Biochemist: One tyrosine stands out at this site, the only aromatic side chain on a surface made mostly of leucines, alanines and glutamates. What does such a patch want from a nanobody? The target is UPF0235 protein HT051_01075, a bacterial protein.
Target: MLAVRLTPKSSRDGVDGAELHGEETYLKARVRALPSEGAANKALEKLIAKWLRVPGSSVSVAQGGKSRLKQVKIDGDPEELASKIEALLAS
Starting nanobody: EVQLVESGGGLVQAGGSLGLSCSASGLPVSINTVGWYRQAPGKQREFVARILLHDKTIYADTVKGRFTISRDNAKNTVYLQMNSLKPEDTAVYYCSSRFFKSETYWGQGTLVTVSS

Structural biologist: That tyrosine is Tyr26 of the target, and the starting binder already lays Phe100, from CDR3, against it. Glutamates 23, 24, 79 and 86 of the target ring the greasy centre. Structures and outcomes here all come from a prediction model, not from measurements, so whether any design really binds is unknown. Numbers simply count along each chain, not by an antibody scheme.

Biochemist: The first candidate carries Lys101→Gly + Ser102→Gly, side by side in the binder's CDR3. Does removing both side chains help or hurt?

Structural biologist: Predicted affinity rises, so both glycines join the reference. Lys101 had packed on the target's Ala3 and Glu24, while Gly101 only grazes them; position 102 merely brushes Met1 either way. The gain appears next door, where Phe100 now packs on Ile85 and pairs backbone to backbone with Ala3. Perhaps the smaller residues let the loop settle closer.

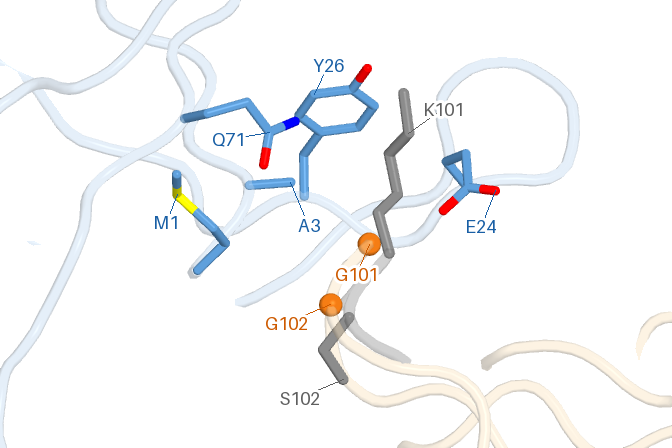
Lys101→Gly + Ser102→Gly, with the old side chains gray, the new ones orange and target residues Met1, Ala3, Glu24, Tyr26 and Gln71 blue. Each close-up shows one of several predicted models, with close polar atoms joined by dashes; the text goes by what most predictions agree on, which may be fewer bonds.

Biochemist: Now Asn32→Ser in CDR1 + Ile58→Glu in CDR2. How does the model take a new negative charge?

Structural biologist: It ranks this candidate higher, and both swaps are kept. The direct contacts don't say why: residue 32 has no steady partner before or after, and Glu58 gives up the packing Ile58 had on the target's Glu23. Elsewhere, the side chain of the binder's Thr33 now hydrogen-bonds to the backbone of Glu23, Arg50 packs on that same glutamate, and Leu53 reaches Thr25.

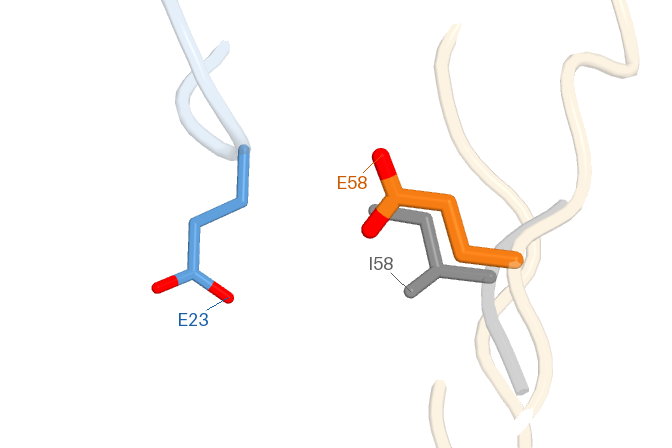
Ile58→Glu, drawn with target residue Glu23.

Biochemist: Ser32→Asn + Val34→Asn, both in CDR1. One restores an earlier residue; the other trades a greasy side chain for a polar one.

Structural biologist: The pair is predicted to be strongly deleterious, and the reference stays put. Neither position has a steady target contact in either version, and the only listed loss is Leu53 packing on Thr25. That is too little to explain so large a drop.

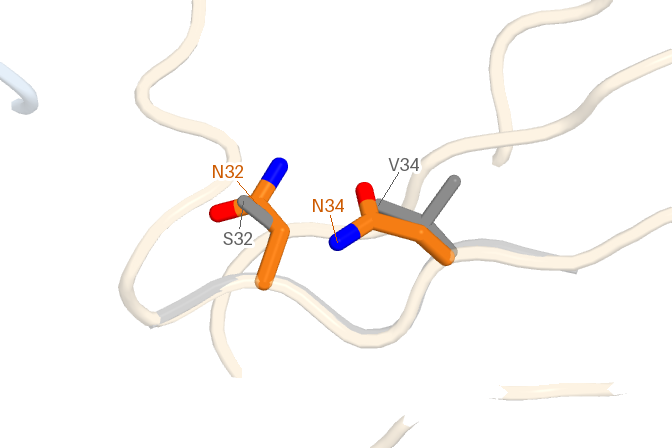
Ser32→Asn + Val34→Asn, with no target residue close enough to be drawn.

Biochemist: Here three swaps arrive together: Gly26→Tyr in CDR1, Arg50→Lys in CDR2 and Gly101→Trp in CDR3.

Structural biologist: This candidate is far less likely to bind, by the model, which finds no dependable docked arrangement for it. In the reference, Arg50 forms a salt bridge with the target's Glu23, and the backbone of Gly101 hydrogen-bonds to Glu24. Lys50 would keep the positive charge, so the bulk of Trp101 is one plausible culprit, though the swaps can't be separated. None is kept.

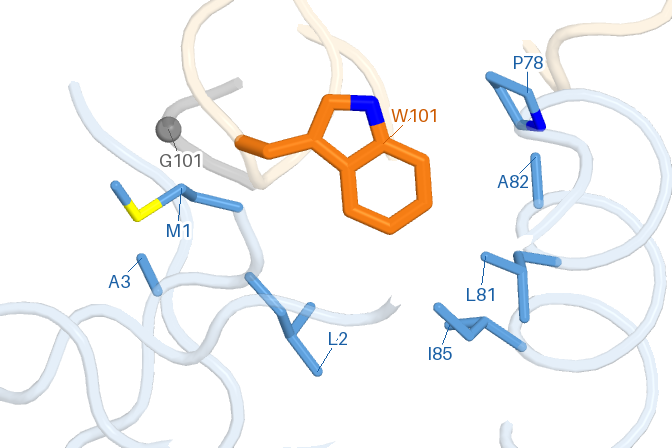
Gly101→Trp, drawn with target residues Met1, Leu2, Ala3, Pro78, Leu81, Ala82 and Ile85.

Biochemist: Ile31→Lys in CDR1 + Gly102→Trp in CDR3. A charge in one loop, a large aromatic in the other.

Structural biologist: Predicted affinity falls, and neither is adopted. Trp102 actually gains contacts, packing on the target's Met1, Pro78, Leu81 and Ala82, and its side chain hydrogen-bonds to the backbone of Met1. Against that, residue 31 trades Glu86 for Leu89, and Phe100 no longer packs on Ile85. The contact list doesn't settle why the losses weigh more.

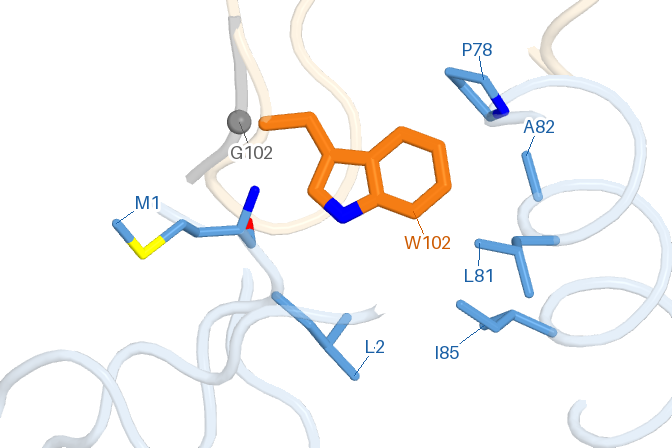
Gly102→Trp, drawn with target residues Met1, Leu2, Pro78, Leu81, Ala82 and Ile85.

Biochemist: Ile31→Phe in CDR1, Leu52→Tyr in CDR2 and Gly102→Arg in CDR3, all at once?

Structural biologist: The trio is predicted to be beneficial, and all three enter the reference. Phe31 keeps the Glu86 contact of Ile31 and adds Leu89, as a larger nonpolar side chain might. Tyr52 packs on Leu20 and Glu23 just as Leu52 did, and Arg102 only brushes Met1 and Pro78. The binder's Val2 and Pro28 also gain packing, on Glu79 and Ala82, while Arg50 and Lys56 lose some. Which swap matters most is unknown.

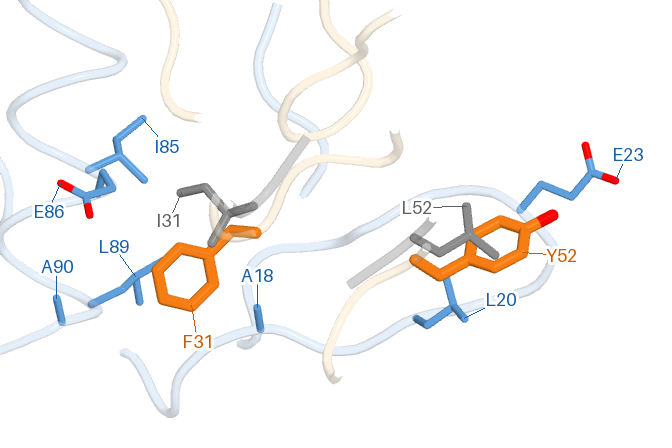
Ile31→Phe + Leu52→Tyr, drawn with target residues Ala18, Leu20, Glu23, Ile85, Glu86, Leu89 and Ala90.

Biochemist: Gly26→Asp in CDR1 + Phe99→Tyr in CDR3. The second adds just one hydroxyl.

Structural biologist: It ranks far lower, with no trustworthy placement on the target, and both are dropped. Phe99 had packed on the target's Ala82 and Ile85, so a polar hydroxyl may sit badly there. Gly26 only grazed Glu79, but Asp26 can't be cleared of blame.

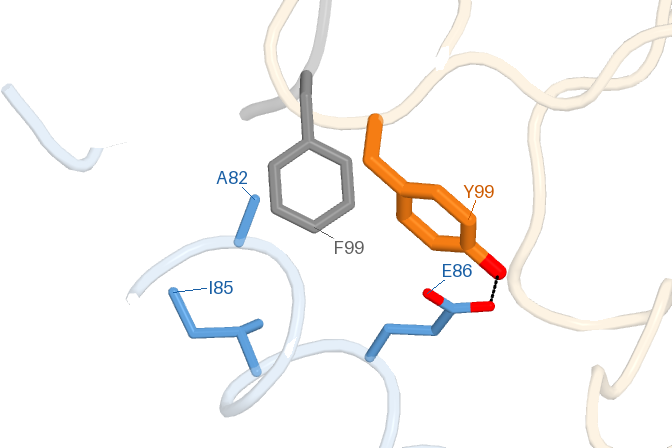
Phe99→Tyr, drawn with target residues Ala82, Ile85 and Glu86.

Biochemist: Ser30→Pro + Phe31→Leu in CDR1, with His54→Tyr in CDR2?

Structural biologist: Predicted affinity drops sharply, so the reference is untouched. Leu31 still packs on the target's Glu86 and Leu89, and Tyr54 gains a side-chain hydrogen bond to the backbone of Ala18. But Pro30 lacks a hydroxyl, and the hydrogen bond Ser30 made to Glu86 is gone, which may be part of the cost. Packing by Val2, Pro28 and Leu53 on Glu79, Ala82 and Leu20 disappears too.

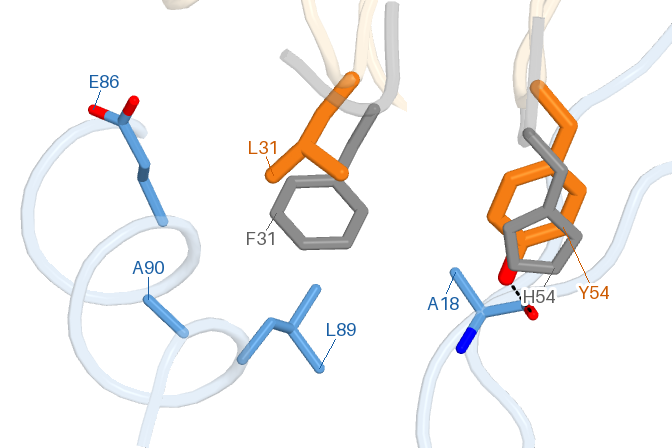
Phe31→Leu + His54→Tyr, drawn with target residues Ala18, Glu86, Leu89 and Ala90.

Biochemist: Phe31→Leu comes up again, now with Leu53→Tyr and Glu58→His in CDR2.

Structural biologist: By the model, this one is much less likely to bind, and none of it carries forward. Leu31 again holds the same two target residues. Tyr53 keeps Ala18 and Thr25 but loses Glu19 and Leu20, perhaps because a polar aromatic suits that spot less well than leucine. Glu58 had sat near the like-charged Glu23, yet removing that charge brings no visible rescue. Contacts from Val2, Pro28 and Ser30 vanish as well.

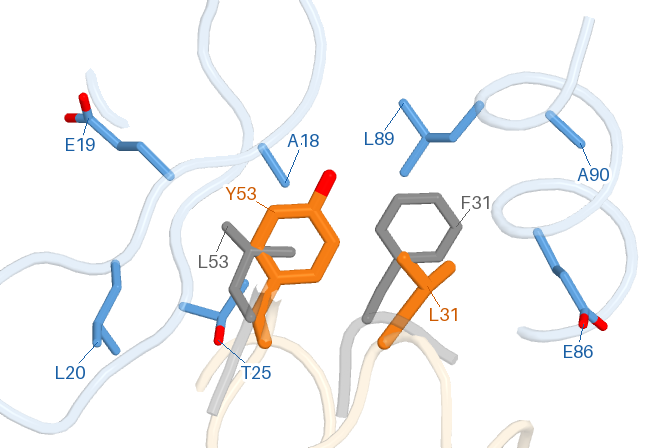
Leu53→Tyr + Phe31→Leu, drawn with target residues Ala18, Glu19, Leu20, Thr25, Glu86, Leu89 and Ala90.

Biochemist: Leu27→His in CDR1, Lys56→Ile in CDR2 and Arg102→Phe in CDR3. What does the model make of them?

Structural biologist: It ranks the candidate higher, and all three swaps are kept. Where Arg102 only brushed the target, Phe102 packs on Met1, Leu2, Pro78, Leu81 and Ile85, and its backbone pairs with that of Met1. A nonpolar ring plausibly suits these greasy neighbours. His27 loses a faint touch on Ala82, and residue 56 grazes Leu20 either way, but neither effect has been tested alone.

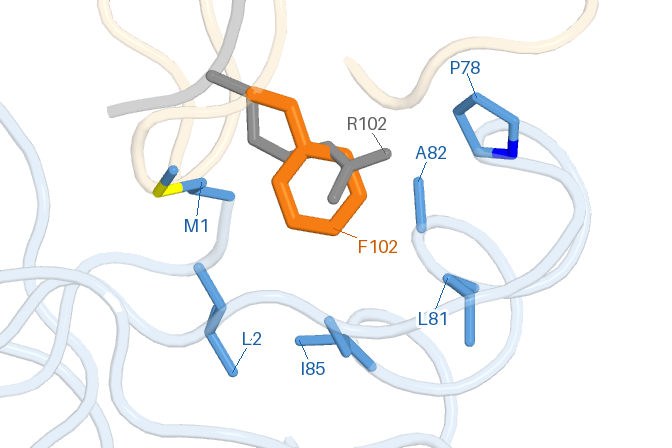
Arg102→Phe, drawn with target residues Met1, Leu2, Pro78, Leu81, Ala82 and Ile85.

Biochemist: Phe31→Glu + Ser32→Asn in CDR1, and Phe100→Leu in CDR3.

Structural biologist: Strongly deleterious, the model predicts, with no reliable pose left to read; the reference stands. It loses Phe31's packing on the target's Glu86 and Leu89, and Phe100's broad contact with residues including Leu2, Tyr26, Leu27 and Ile85. A negative charge beside Glu86 is a likely problem, but three swaps share the blame.

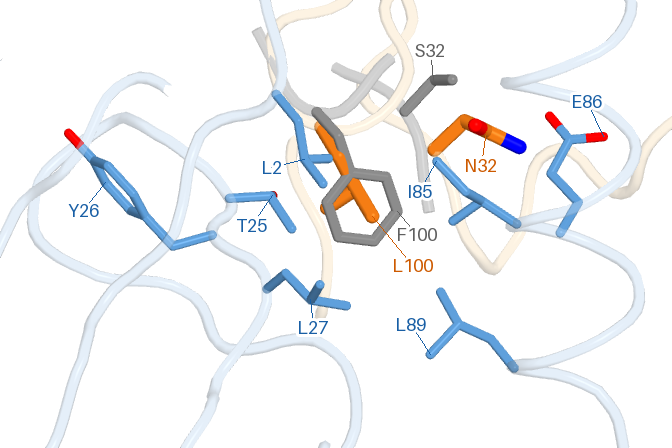
Phe100→Leu + Ser32→Asn, drawn with target residues Leu2, Thr25, Tyr26, Leu27, Ile85, Glu86 and Leu89.

Biochemist: Gly26→Arg in CDR1 + Phe100→Asn in CDR3?

Structural biologist: Predicted affinity falls steeply, the docked arrangement is lost, and neither swap stays. Asn100 is small and polar where Phe100 had covered Leu2, Tyr26, Leu27, Ile85 and Leu89 of the target, a probable mismatch. Gly26 had only a light touch on Glu79, though Arg26 may contribute.

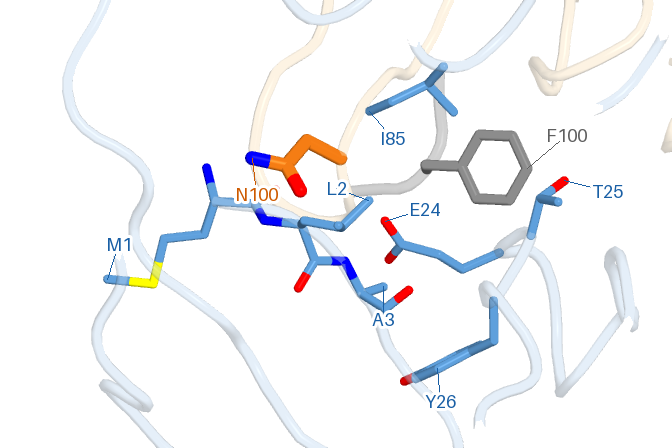
Phe100→Asn, laid onto the earlier design's pose, with target residues Met1, Leu2, Ala3, Glu24, Thr25, Tyr26 and Ile85.

Biochemist: Leu53→Lys + Ile56→Val in CDR2, and Tyr105→Trp in CDR3.

Structural biologist: This candidate ranks far lower and has no believable pose, so nothing is adopted. Leu53 had packed on the target's Ala18, Glu19, Leu20 and Thr25. A lysine might have liked Glu19, but its charge probably suits Ala18 and Leu20 poorly. Ile56 and Tyr105 made only glancing contacts, with Leu20 and Pro78.

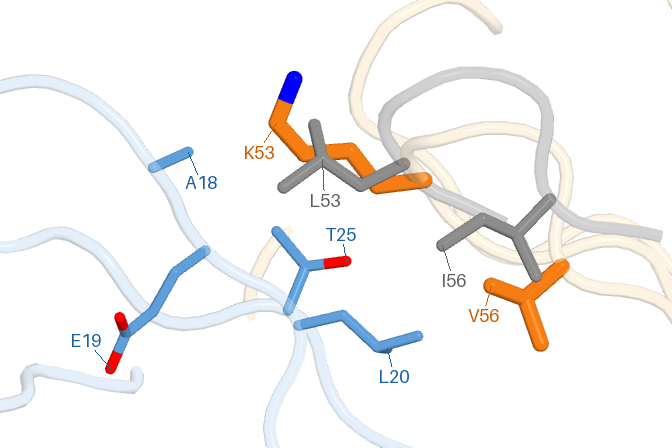
Leu53→Lys + Ile56→Val, drawn with target residues Ala18, Glu19, Leu20 and Thr25.

Biochemist: Ser30→Met + Thr33→Tyr in CDR1, with Phe99→Arg in CDR3?

Structural biologist: The model calls it much less likely to bind and can't place it with any certainty; all three are discarded. At stake were Ser30's hydrogen bond to Glu86, Thr33's to the backbone of Glu23, and Phe99's packing on Ala82, Ile85 and Glu86. Arg99 would set a charge against Ala82 and Ile85, one likely fault among three changes.

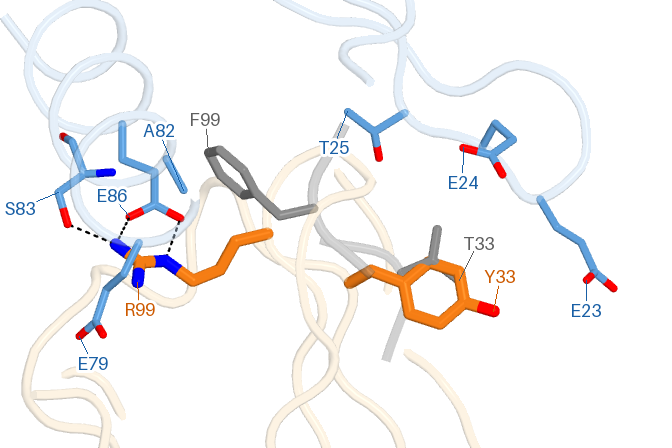
Phe99→Arg + Thr33→Tyr, drawn with target residues Glu23, Glu24, Thr25, Glu79, Ala82, Ser83 and Glu86.

Biochemist: Phe100→Ile + Tyr105→Leu, both in CDR3. Greasy replaces aromatic twice.

Structural biologist: Predicted affinity falls, though not drastically, and the reference keeps its aromatics. Ile100 still packs on the target's Leu2, Ala3, Thr25 and Tyr26 and keeps the backbone pairing with Ala3. It no longer packs on Ala18, Leu27, Ile85 or Leu89, plausibly because it is smaller. Leu105 loses a light touch on Pro78, and backbone hydrogen bonds from Glu1, Val2 and Phe31 go too.

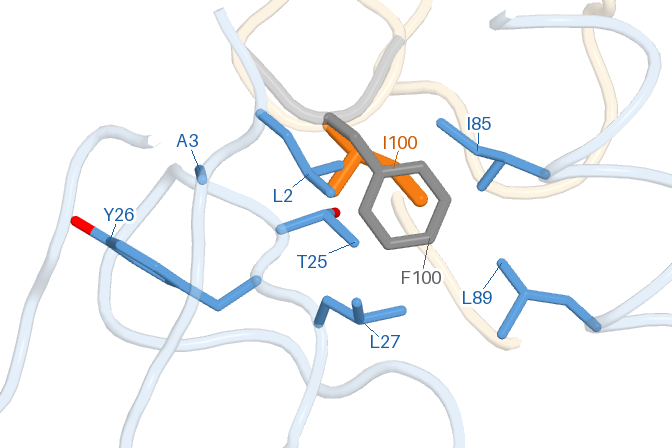
Phe100→Ile, drawn with target residues Leu2, Ala3, Thr25, Tyr26, Leu27, Ile85 and Leu89.

Biochemist: Thr33→Asn in CDR1, plus Gly101→Lys + Phe102→Gly in CDR3.

Structural biologist: The set is predicted to be severely deleterious, and the reference holds. Asn33 adds hydrogen bonds to the target's Glu24 and Thr25, and Lys101 packs on Ala3, Glu24, Tyr26 and Gln71. Yet Gly102 barely meets Met1, giving up the nonpolar surface Phe102 had offered, which may outweigh those gains. Gly101's backbone hydrogen bond to Glu24 is also missing.

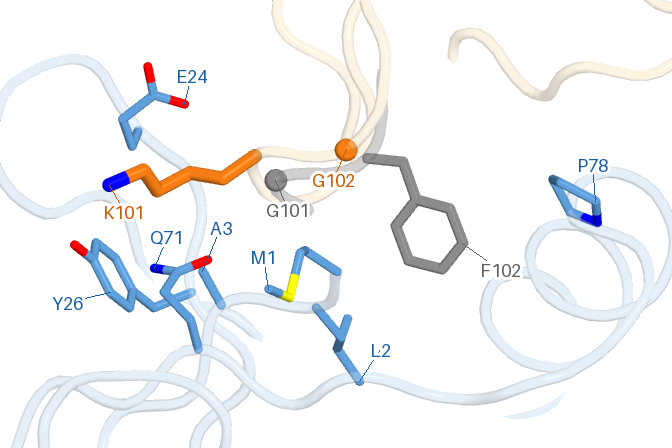
Gly101→Lys + Phe102→Gly, drawn with target residues Met1, Leu2, Ala3, Glu24, Tyr26, Gln71 and Pro78.

Biochemist: Phe99→Leu, Phe100→Val and Phe102→Tyr alter three CDR3 aromatics together.

Structural biologist: Predicted affinity collapses, along with any clear pose, and none is retained. In the reference these three cover a continuous run of target residues, from Met1 and Leu2 through Tyr26 to Ala82 and Ile85. Leu99 and Val100 are smaller and not aromatic, so lost coverage is a fair inference, but no single swap can be charged with it.

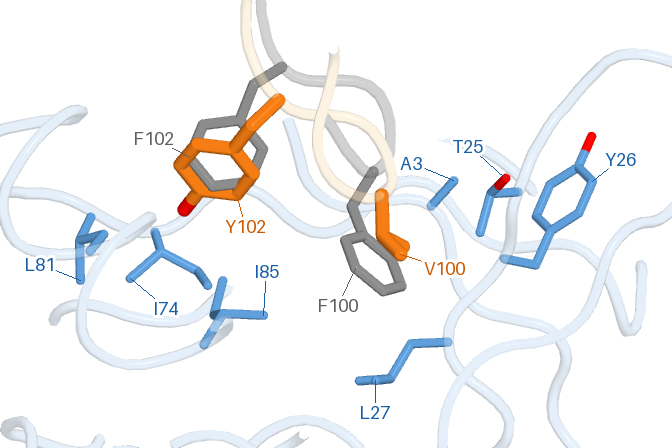
Phe100→Val + Phe102→Tyr, drawn with target residues Ala3, Thr25, Tyr26, Leu27, Ile74, Leu81 and Ile85.

Biochemist: Phe31→Val in CDR1, with Phe100→Val + Phe102→His in CDR3?

Structural biologist: Again the model ranks it far lower, without a settled pose, and the reference is unchanged. Phe31 had met Glu86 and Leu89, Phe100 the surface around Tyr26, and Phe102 the patch around Met1 and Pro78. Two smaller side chains and a more polar ring would probably cover less of that greasy surface; their separate shares are unknown.

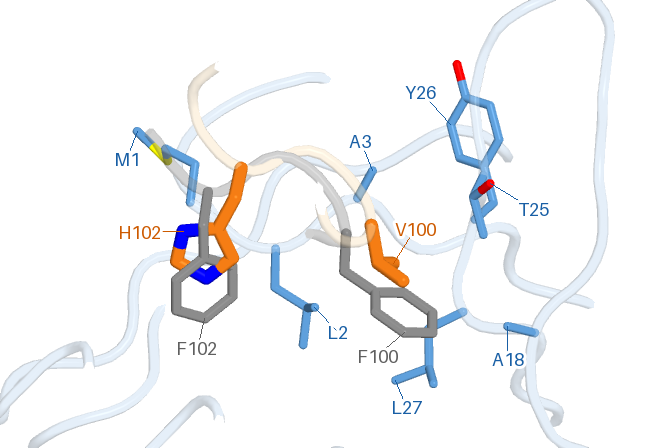
Phe100→Val + Phe102→His, drawn with target residues Met1, Leu2, Ala3, Ala18, Thr25, Tyr26 and Leu27.

Biochemist: Gly26→Tyr in CDR1 + Arg50→His in CDR2.

Structural biologist: This pair is predicted to be neutral, so the reference is retained. His50 only grazes the target's Glu23, losing Arg50's salt bridge. Meanwhile Tyr26 of the binder packs on Glu79, and Tyr52 gains a hydrogen bond to Glu23. These gains may offset the loss.

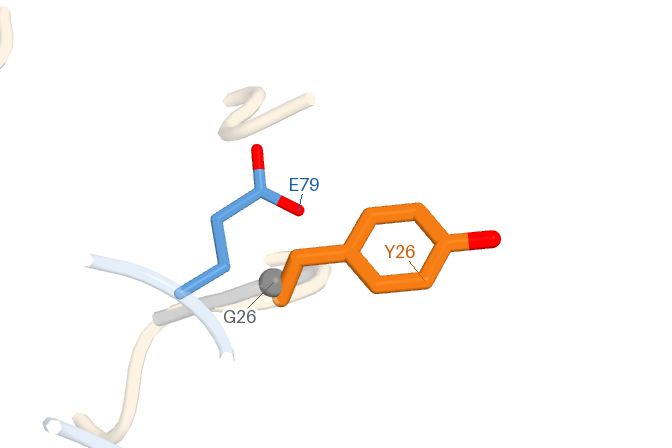
Gly26→Tyr, drawn with target residue Glu79.

Biochemist: Which design leads overall, then?

Structural biologist: The reference that took in Leu27→His, Lys56→Ile and Arg102→Phe. Compared with the start, it also carries Phe31, Ser32, Tyr52, Glu58 and Gly101, and it ranks far higher by the model.
Best design: EVQLVESGGGLVQAGGSLGLSCSASGHPVSFSTVGWYRQAPGKQREFVARIYLHDITEYADTVKGRFTISRDNAKNTVYLQMNSLKPEDTAVYYCSSRFFGFETYWGQGTLVTVSS

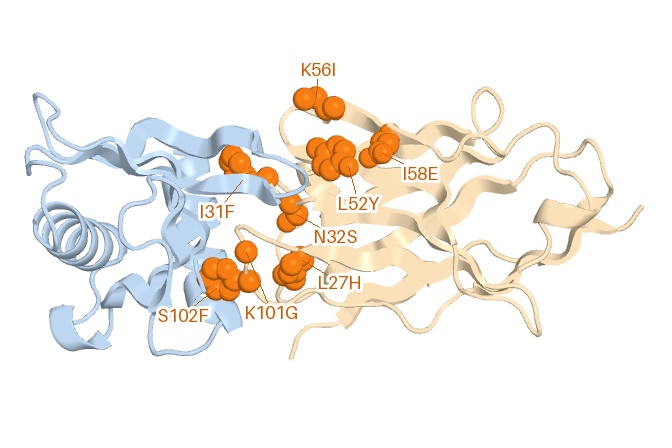
The whole complex, target pale blue and binder pale orange, with side chains that differ from the start as orange spheres.

Biochemist: So what does this target want from a binder?

Structural biologist: The predictions favor nonpolar aromatics at the centre. Phe100 covers Leu2, Tyr26, Leu27 and Ile85; Phe99 covers Ala82 and Ile85; Phe102 covers Met1, Pro78 and Leu81. Every replacement tried at 99 or 100 ranks lower, always alongside other swaps. At 102, the gain with Phe also came in company, and Trp did worse despite its contacts, so greasy bulk alone isn't enough.

Biochemist: And around that centre?

Structural biologist: Phe31 looks best of the residues tried against Glu86 and Leu89, and Leu53 best against Ala18 and Leu20. Small, polar Ser30 and Thr33 fit hydrogen bonds to Glu86 and to the backbone of Glu23. Gly101 is favored over Lys or Trp, perhaps for its size. Arg98, never varied, forms a salt bridge with Glu24. Arg50 does the same with Glu23, but His50 paired with Tyr26 is predicted to do equally well, so that bridge looks replaceable.

Biochemist: What should a designer avoid?

Structural biologist: Polar or charged side chains at 99 and 100, charge at 31 or 53, and trimming several phenylalanines at once. Asn at 32 and 34 also looks risky, for reasons the contacts don't show. Most of these swaps were tried in groups, so each lesson is a lead to test singly, not a rule.